# Reshaping an antibody interface on ribonuclease P protein component 4

The antibody Fv studied here covered a broad surface of ribonuclease P protein component 4, from a TACK group archaeon. In the starting model, its light chain lay along a helix rich in charged residues, while its heavy chain reached a patch of aromatic and aliphatic side chains and the basic C-terminal tail. Structures and outcomes alike were computed, and none was measured.

Target: MRSAVATVARERIDLLLNQAEEVLPKSRELSKRYVGLARKISKRTKVRIPREKKHYLCKKCGQPLLGKNARIRLRSPNSRIIISCLACGAIRRYPYRKRV

Starting design: VH: DVQLQESGPSLVKPSQTLSLTCSVTGDSNYLGDWSWIRKFPGNRLEYMGYVSLPGETYYNPSLKSRISITRDTSKNQYYLDLNSVTTEDTATYYCANYRLRYWGQGTLVTVSA VL: DIVLTQSPATLSVTPGNSVSLSCRASQSVSNRLHWYQQKSHESPRLLIKFATLQASGIPSRFSGSGSGTDFTLSINSVETEDFGMYFCQQSNSRNFTFGGGTKLEIK

Predicted complex (target, then binder):
Amino acid sequence: MRSAVATVARERIDLLLNQAEEVLPKSRELSKRYVGLARKISKRTKVRIPREKKHYLCKKCGQPLLGKNARIRLRSPNSRIIISCLACGAIRRYPYRKRV
Amino acid sequence: DVQLQESGPSLVKPSQTLSLTCSVTGDSNYLGDWSWIRKFPGNRLEYMGYVSLPGETYYNPSLKSRISITRDTSKNQYYLDLNSVTTEDTATYYCANYRLRYWGQGTLVTVSA
Amino acid sequence: DIVLTQSPATLSVTPGNSVSLSCRASQSVSNRLHWYQQKSHESPRLLIKFATLQASGIPSRFSGSGSGTDFTLSINSVETEDFGMYFCQQSNSRNFTFGGGTKLEIK
Repeated sequence: MRSAVATVARERIDLLLNQAEEVLPKSRELSKRYVGLARKISKRTKVRIPREKKHYLCKKCGQPLLGKNARIRLRSPNSRIIISCLACGAIRRYPYRKRV
Repeated sequence: DVQLQESGPSLVKPSQTLSLTCSVTGDSNYLGDWSWIRKFPGNRLEYMGYVSLPGETYYNPSLKSRISITRDTSKNQYYLDLNSVTTEDTATYYCANYRLRYWGQGTLVTVSA
Repeated sequence: DIVLTQSPATLSVTPGNSVSLSCRASQSVSNRLHWYQQKSHESPRLLIKFATLQASGIPSRFSGSGSGTDFTLSINSVETEDFGMYFCQQSNSRNFTFGGGTKLEIK
């Protein structure tokens, strides 16, 4: 019974997040609205945003971390990837390894 | 925009390891999962696997323990290693980024004795 | 594996006419079905993602529809640059699979 609702919600979240990415070069504000709508659906239906998308959305403002919307740097000594959201300044860090 | 370029040997002998490099340039080189795809003679495409920004990997079960996808973020390079190749591994190899939105030009690798 | 079956294998069309290309999945892939164009000596080019969402920079004559197992790529008023191979691809599982392709050629 809830699988049909969850399926529709998942499809809407996917479309909204992908629309946010496609519109970002043209309008940061519209992109932010699409992410906001996707997050509202996710919260109301308890359908999680896909993990592969979460790595590339700003945790604070929700903007896609694409192109000139993000700055990516490497930091020593622990060889971390630093991603800065250029819309709101939030920072996200990942470990990295040389060739594994 | 993101630009991808495959490089490596065009000829590999059976039983050897096929090693390819994907070099990435442009502002969006960290947009998503970094994938390898190959196209066999006859236009059949096969997804080989990916490595994610945090370093998580996924490999096509048909390639199991023969495949390794790695990266060197400091060089903006992603690597494919395919062990124990046979003539059936002859294909054009592509690297791709961001859920296959950006593709390299492809490199033909022939496996022949 | 999720098998994607594309039909027809070859489609001959006079420029200016409209066509539809079919992709059928062996099990539901929800809306996680994507369309690519590949011309001779070129890399695949993303046209439609998530069944209906046109990728940035793609002409409006390309559109997609469907959900679940049955999907269609429509090209309204085919132009000469549209000839080539078309592939569908599913991302409902991490083991992405591709259809066998439809060749669009001049009649």

Binder residues carry the prefix H: (heavy) or L: (light), and target residues have no prefix. Numbering runs sequentially along each chain. Each variant was built on, and compared with, the best design so far, called the reference.

## Variant 1

The H:P54F/H:Y98S/L:R32Y form of the binder was predicted to grip the target about as tightly as the reference, and was not kept. In CDR-L1, tyrosine traded a salt bridge to D14 for a hydrogen bond and removed a positive charge beside R10. In CDR-H2, phenylalanine touched H55 and Y94, as proline had. Serine in CDR-H3 lost the contacts with E21 and L66, so gains and losses may have cancelled.

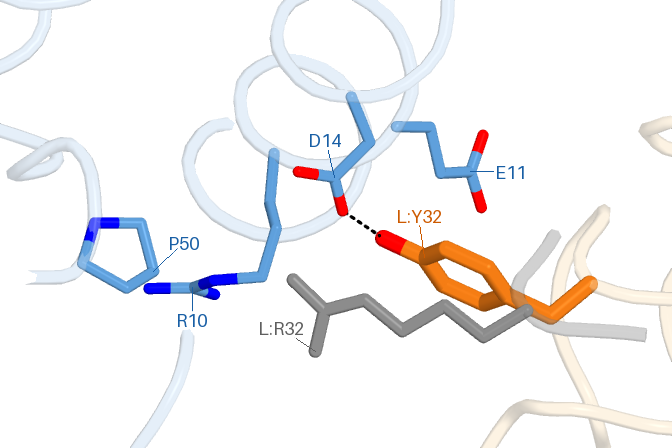
L:R32Y near target R10, E11 and D14, with the old side chain gray, the new one orange and target residues blue. In every panel, a dashed line is a polar contact in that particular model; a bond that most other predictions lack is treated as absent in the text.

## Variant 2

The computed verdict on H:D33A/H:L53F/L:F50R was much weaker binding. H:D33, in CDR-H1, had only grazed E52 and Y56, but H:L53 had rested against Y56 and Y94, and L:F50, in CDR-L2, against D14 and N18. The variant could not be placed reliably on the target, so contacts could not explain the loss.

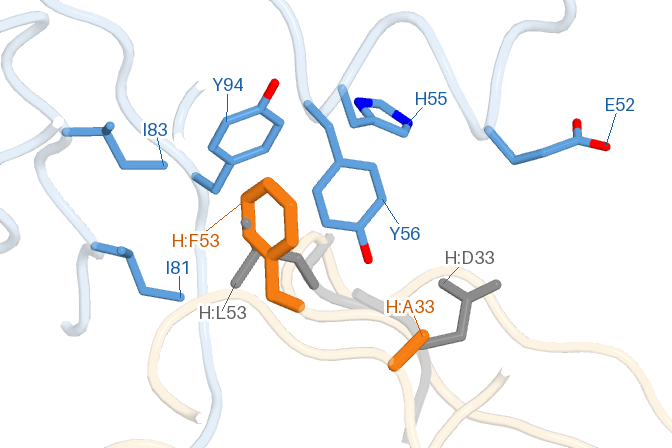
H:L53F and H:D33A near target E52, H55, Y56 and Y94.

## Variant 3

The binder with H:P54Y/H:R99G/L:R32L was expected to bind far less avidly than the reference. Glycine removed a positive charge near K53, while leucine could not replace the salt bridge to D14. With no dependable model of the complex, the cause remained open, as did the effect of tyrosine beside H55 and Y94.

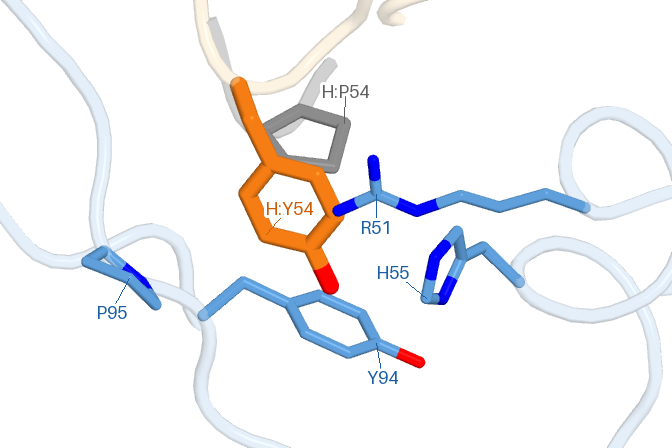
H:P54Y near target R51, H55, Y94 and P95.

## Variant 4

For H:L53F/L:S30T, the prediction was a setback. Phenylalanine reached H55 and I83 as well as Y56 and Y94, but threonine in CDR-L1 lost the serine's hydrogen bond to E11. Framework H:T70 also lost its hydrogen bond to R99. Extra packing apparently did not repay these polar losses.

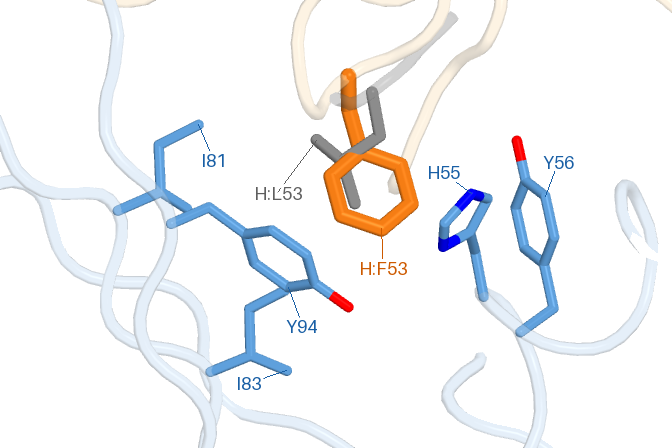
H:L53F among target H55, Y56, I83 and Y94.

## Variant 5

Once H:D33E/H:P54G/L:S56D was introduced, the modelled interaction weakened. Glycine gave up the proline's packing on H55 and Y94. In CDR-L2, a backbone hydrogen bond to E22 gave way to an aspartate that probably repelled this glutamate. The longer H:E33 still only brushed E52 and Y56.

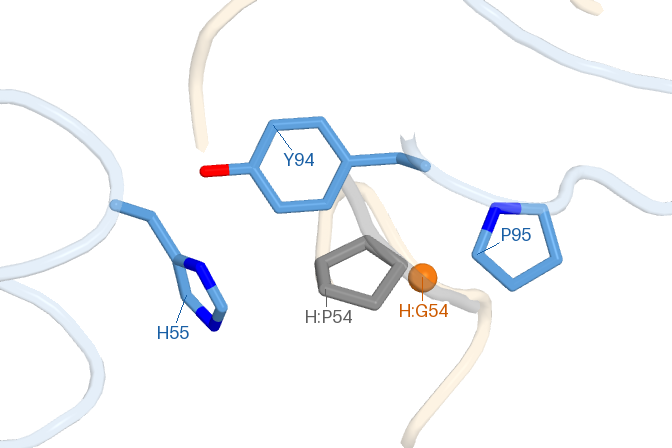
H:P54G near target H55, Y94 and P95.

## Variant 6

The H:G32Y/H:P54W/L:N31I form was predicted to grip the target more tightly, and became the reference. Where glycine in CDR-H1 had hardly reached Y56, tyrosine packed against it and hydrogen-bonded to the L65 backbone. Tryptophan spanned H55, Y56 and Y94. In CDR-L1, isoleucine gave up a hydrogen bond to the E11 backbone but lay against both E11 and L15.

Burying more nonpolar surface probably outweighed the polar contacts lost, including a salt bridge from H:R101 to E22, though no single mutation could be credited.

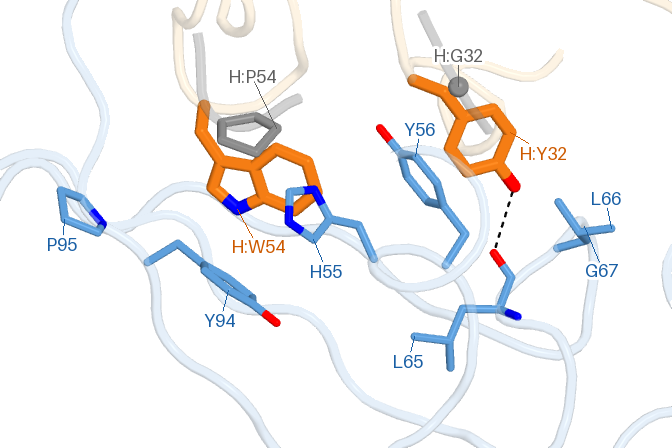
H:P54W and H:G32Y near target H55, Y56, L65 and Y94.

## Variant 7

The computed verdict on H:N29T/H:L53I was essentially unchanged binding, and the reference stayed. Threonine in CDR-H1 settled against G67, which asparagine had only skimmed, while H:Y30 lost its contact there. H:L53 lay on I81 in the current reference, and the similarly sized isoleucine did the same.

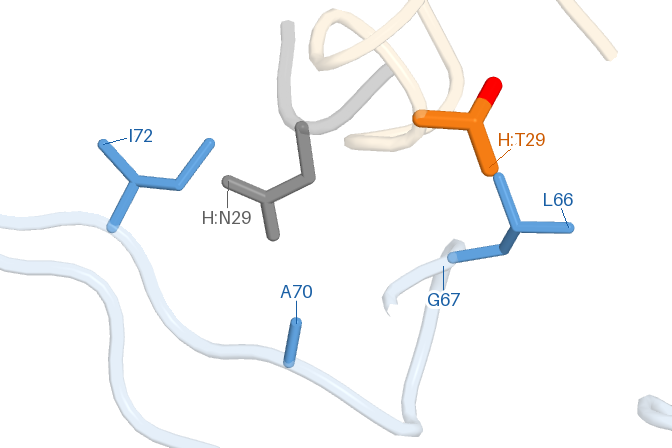
H:N29T near target G67, A70 and I72.

## Variant 8

The binder with H:Y32F/H:W54P/L:R32K was expected to bind less avidly than the reference. Phenylalanine packed on Y56 and L66 but lacked the hydroxyl to bond with L65. Proline kept Y94 while losing H55 and Y56. Lysine preserved the salt bridge to D14, though not the packing on R10. The heavy-chain losses offered a plausible explanation.

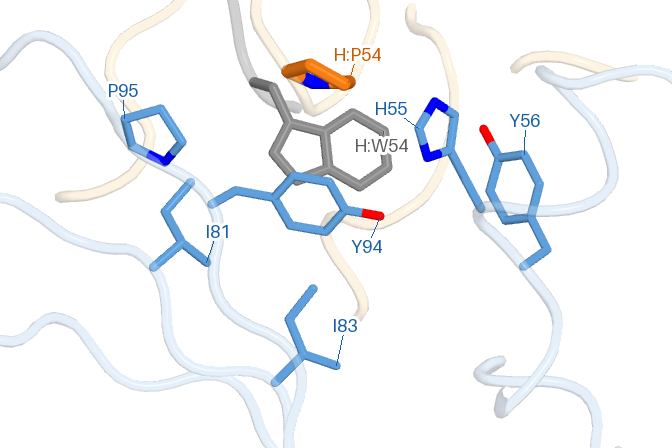
H:W54P near target H55, Y56 and Y94.

## Variant 9

For H:L53Y/H:E56I/H:Y98S, the prediction was a setback. Tyrosine added I72 to the contact with I81, and H:Y98 had little to lose, being only marginally in touch with E52. The clearest cost was in CDR-H2, where isoleucine removed the salt bridge to R51 and made no lasting contact of its own.

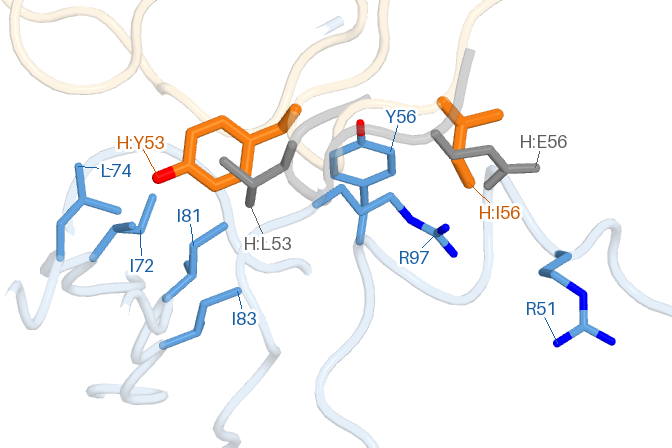
H:L53Y and H:E56I near target R51, I72 and I81.

## Variant 10

Once L:I31R/L:F50K was introduced, the modelled interaction weakened sharply, and no reliable arrangement emerged. The original side chains had packed along the helix, L:I31 on E11 and L15, and L:F50 on D14 and N18. Positive charges might seem suited to these acidic neighbours, but as in variant 2, a design with a basic residue at L:50 fared badly. Nonpolar packing may have mattered more here than charge.

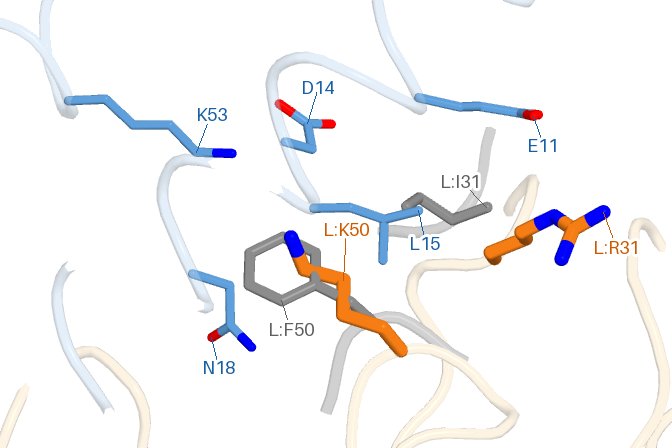
L:F50K and L:I31R near target E11, D14, L15 and N18.

## Variant 11

With H:S28V/H:R99K/L:R32Y, the binder was predicted to grip the target more tightly, and all these mutations were carried forward. Tyrosine packed on and hydrogen-bonded to both R10 and D14, replacing an arginine that had paired with D14 but sat near the like charge of R10. Lysine kept the salt bridge to E21 that H:R99 made in the reference, without crowding K53. H:28 made no stable contact before or after.

Relief of repulsion was a plausible reason, although L:R32Y had brought no net gain alongside different mutations in variant 1.

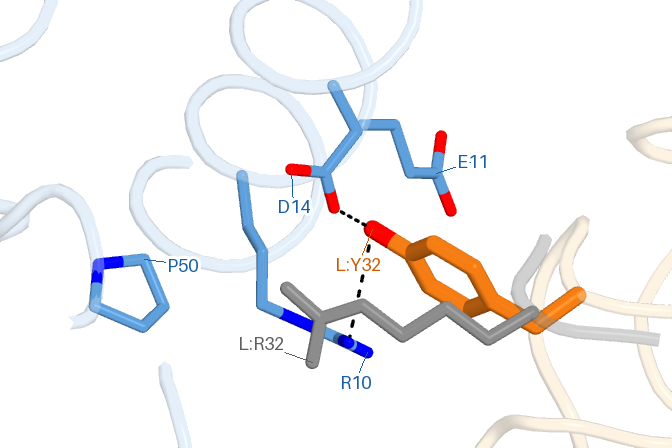
L:R32Y beside target R10, E11 and D14.

## Variant 12

The computed verdict on H:L53M/L:I31M/L:Y32W was weaker binding. H:M53 kept I81 but lost the leucine's contact with I72, while L:M31 touched the same residues as isoleucine. Tryptophan packed broadly and still bonded to D14, but not to R10. That lost bond, and the cost of ordering flexible methionines, may have contributed.

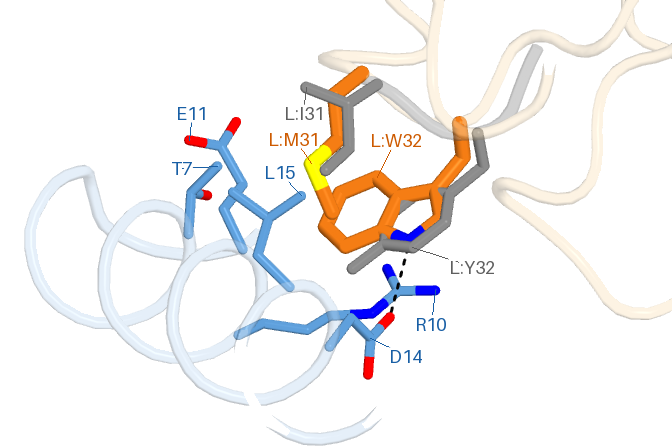
L:Y32W and L:I31M near target R10, E11, D14 and L15.

## Variant 13

The binder with H:D27G/H:Y32I/L:Y32S was expected to bind less avidly than the reference. H:I32 retained Y56 but lost L66, I72 and the bond to L65. L:S32 scarcely reached D14 and no longer engaged R10. Since H:D27, in CDR-H1, had only brushed K68, shrinking the tyrosines was the likelier cause.

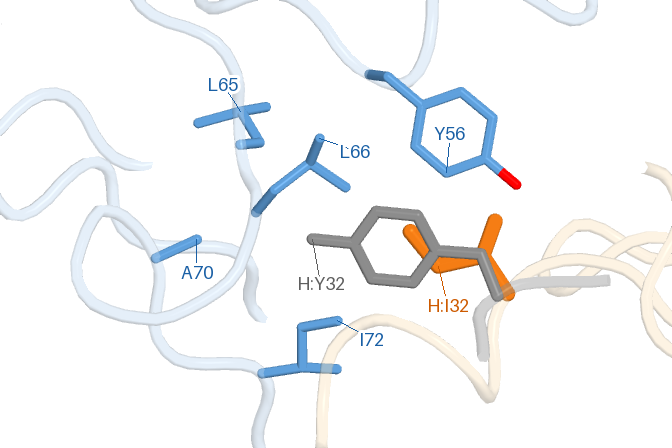
H:Y32I near target Y56, L65, L66 and I72.

## Variant 14

For H:D27E/H:W54I/L:Y32W, the prediction was a setback. Isoleucine lost the ring's packing on H55 and Y94 and merely grazed P95. L:W32 again bonded to D14 but not R10, and H:E27 found no steady partner. A branched aliphatic side chain seemed a poor substitute for tryptophan against the target's rings.

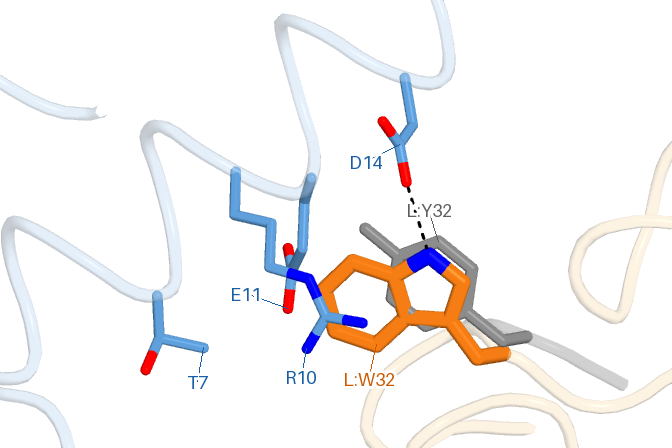
L:Y32W near target R10, E11 and D14.

## Variant 15

Once H:Y32N/L:Y32K/L:N95P was introduced, the modelled interaction weakened greatly. H:N32 lost the tyrosine's packing and its bond to L65, staying only faintly in touch with Y56. Lysine formed a salt bridge with D14 but abandoned R10. L:95, in CDR-L3, had no regular contact either way, although proline could have altered the loop. As in variant 13, replacing both tyrosines appeared costly.

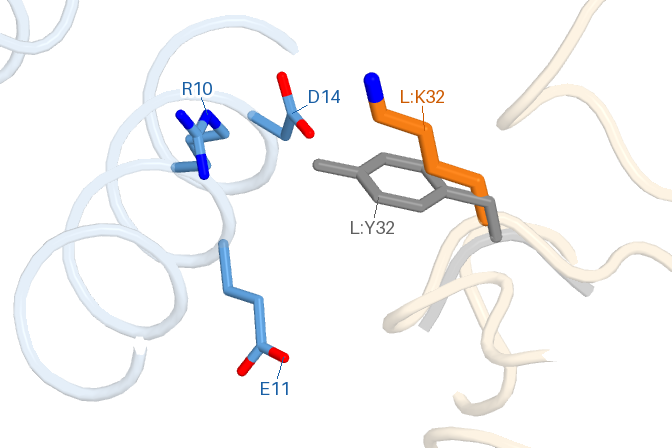
L:Y32K near target R10, E11 and D14.

## Variant 16

The H:N29D/H:S52F form was predicted to grip the target more tightly, and became the reference. In CDR-H2, phenylalanine packed on E52, where serine had made no consistent contact. H:29 shifted from I72 to G67, while H:W54 gained contact with E52 and H:D33 with Y56. The new ring may have filled a gap, since even a glutamate offers a nonpolar stem to pack against, but the mutations were not tested separately.

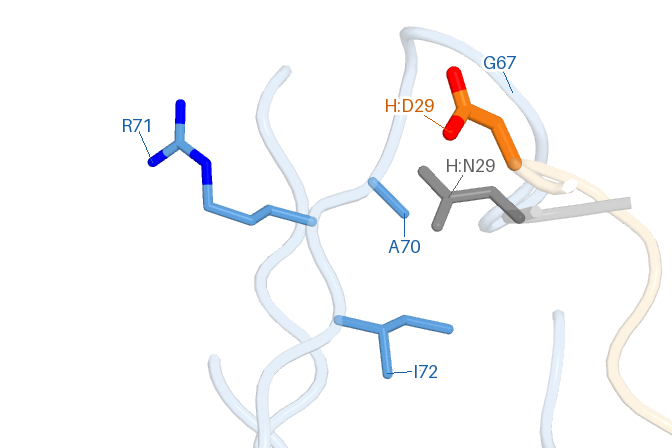
H:N29D near target G67, A70 and I72.

## Variant 17

The computed verdict on H:L53V/H:W54F/H:K99N was weaker binding. Valine touched Y56 instead of I72 and I81. Phenylalanine held H55 and Y94 but lacked the tryptophan's reach to E52 and Y56, and asparagine lost the salt bridge to E21. Each smaller side chain surrendered something, so the cost may have been shared.

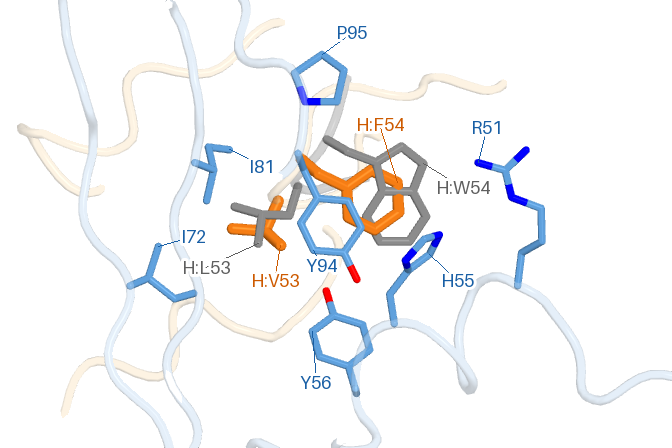
H:W54F and H:L53V near target H55, Y56, I72, I81 and Y94.

## What the target wants from a binder

The best design was variant 16, which carried H:S28V/H:N29D/H:G32Y/H:S52F/H:P54W/H:R99K/L:N31I/L:R32Y. It was predicted to bind far better than the starting design, with a confidently modelled interface.

Final design: VH: DVQLQESGPSLVKPSQTLSLTCSVTGDVDYLYDWSWIRKFPGNRLEYMGYVFLWGETYYNPSLKSRISITRDTSKNQYYLDLNSVTTEDTATYYCANYKLRYWGQGTLVTVSA VL: DIVLTQSPATLSVTPGNSVSLSCRASQSVSIYLHWYQQKSHESPRLLIKFATLQASGIPSRFSGSGSGTDFTLSINSVETEDFGMYFCQQSNSRNFTFGGGTKLEIK

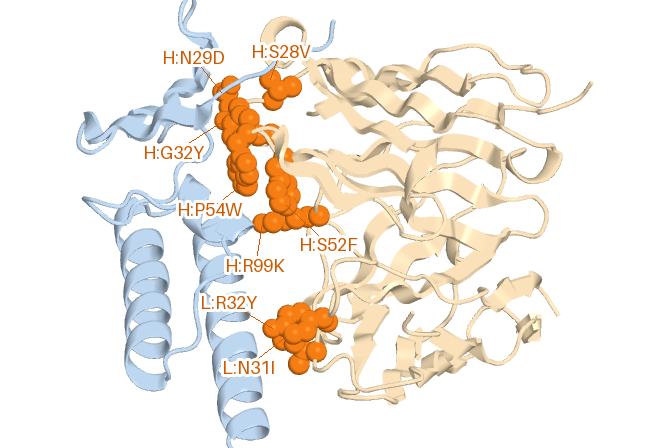
The final complex, with the target pale blue, the binder pale orange and side chains that differ from the start as orange spheres.

Because mutations came in groups, the preferences at individual positions remained inferences. On the heavy chain, the predictions favored large aromatic side chains: tyrosine at H:32 against Y56 and I72, phenylalanine at H:52 against E52, and tryptophan at H:54 across E52, H55, Y56 and Y94. Between them, H:53 suited leucine or isoleucine near I81. Charge was favored where it had a clear partner, with H:E56 meeting R51 and H:K99 meeting E21. The unchanged heavy framework held the tail from Y96 to R99.

On the light chain, the predictions favored serine at L:30 to bond with E11, nonpolar L:I31 and L:F50 around L15, and tyrosine at L:32 to bridge R10 and D14. Framework L:K49 engaged N18 and E22.

The changes to avoid were those seen in designs predicted to bind worse: shrinking the tyrosines at H:32 and L:32 or the tryptophan at H:54, removing the partners of R51 and E21, placing an acid beside E22, and exchanging nonpolar packing at L:31 or L:50 for positive charge.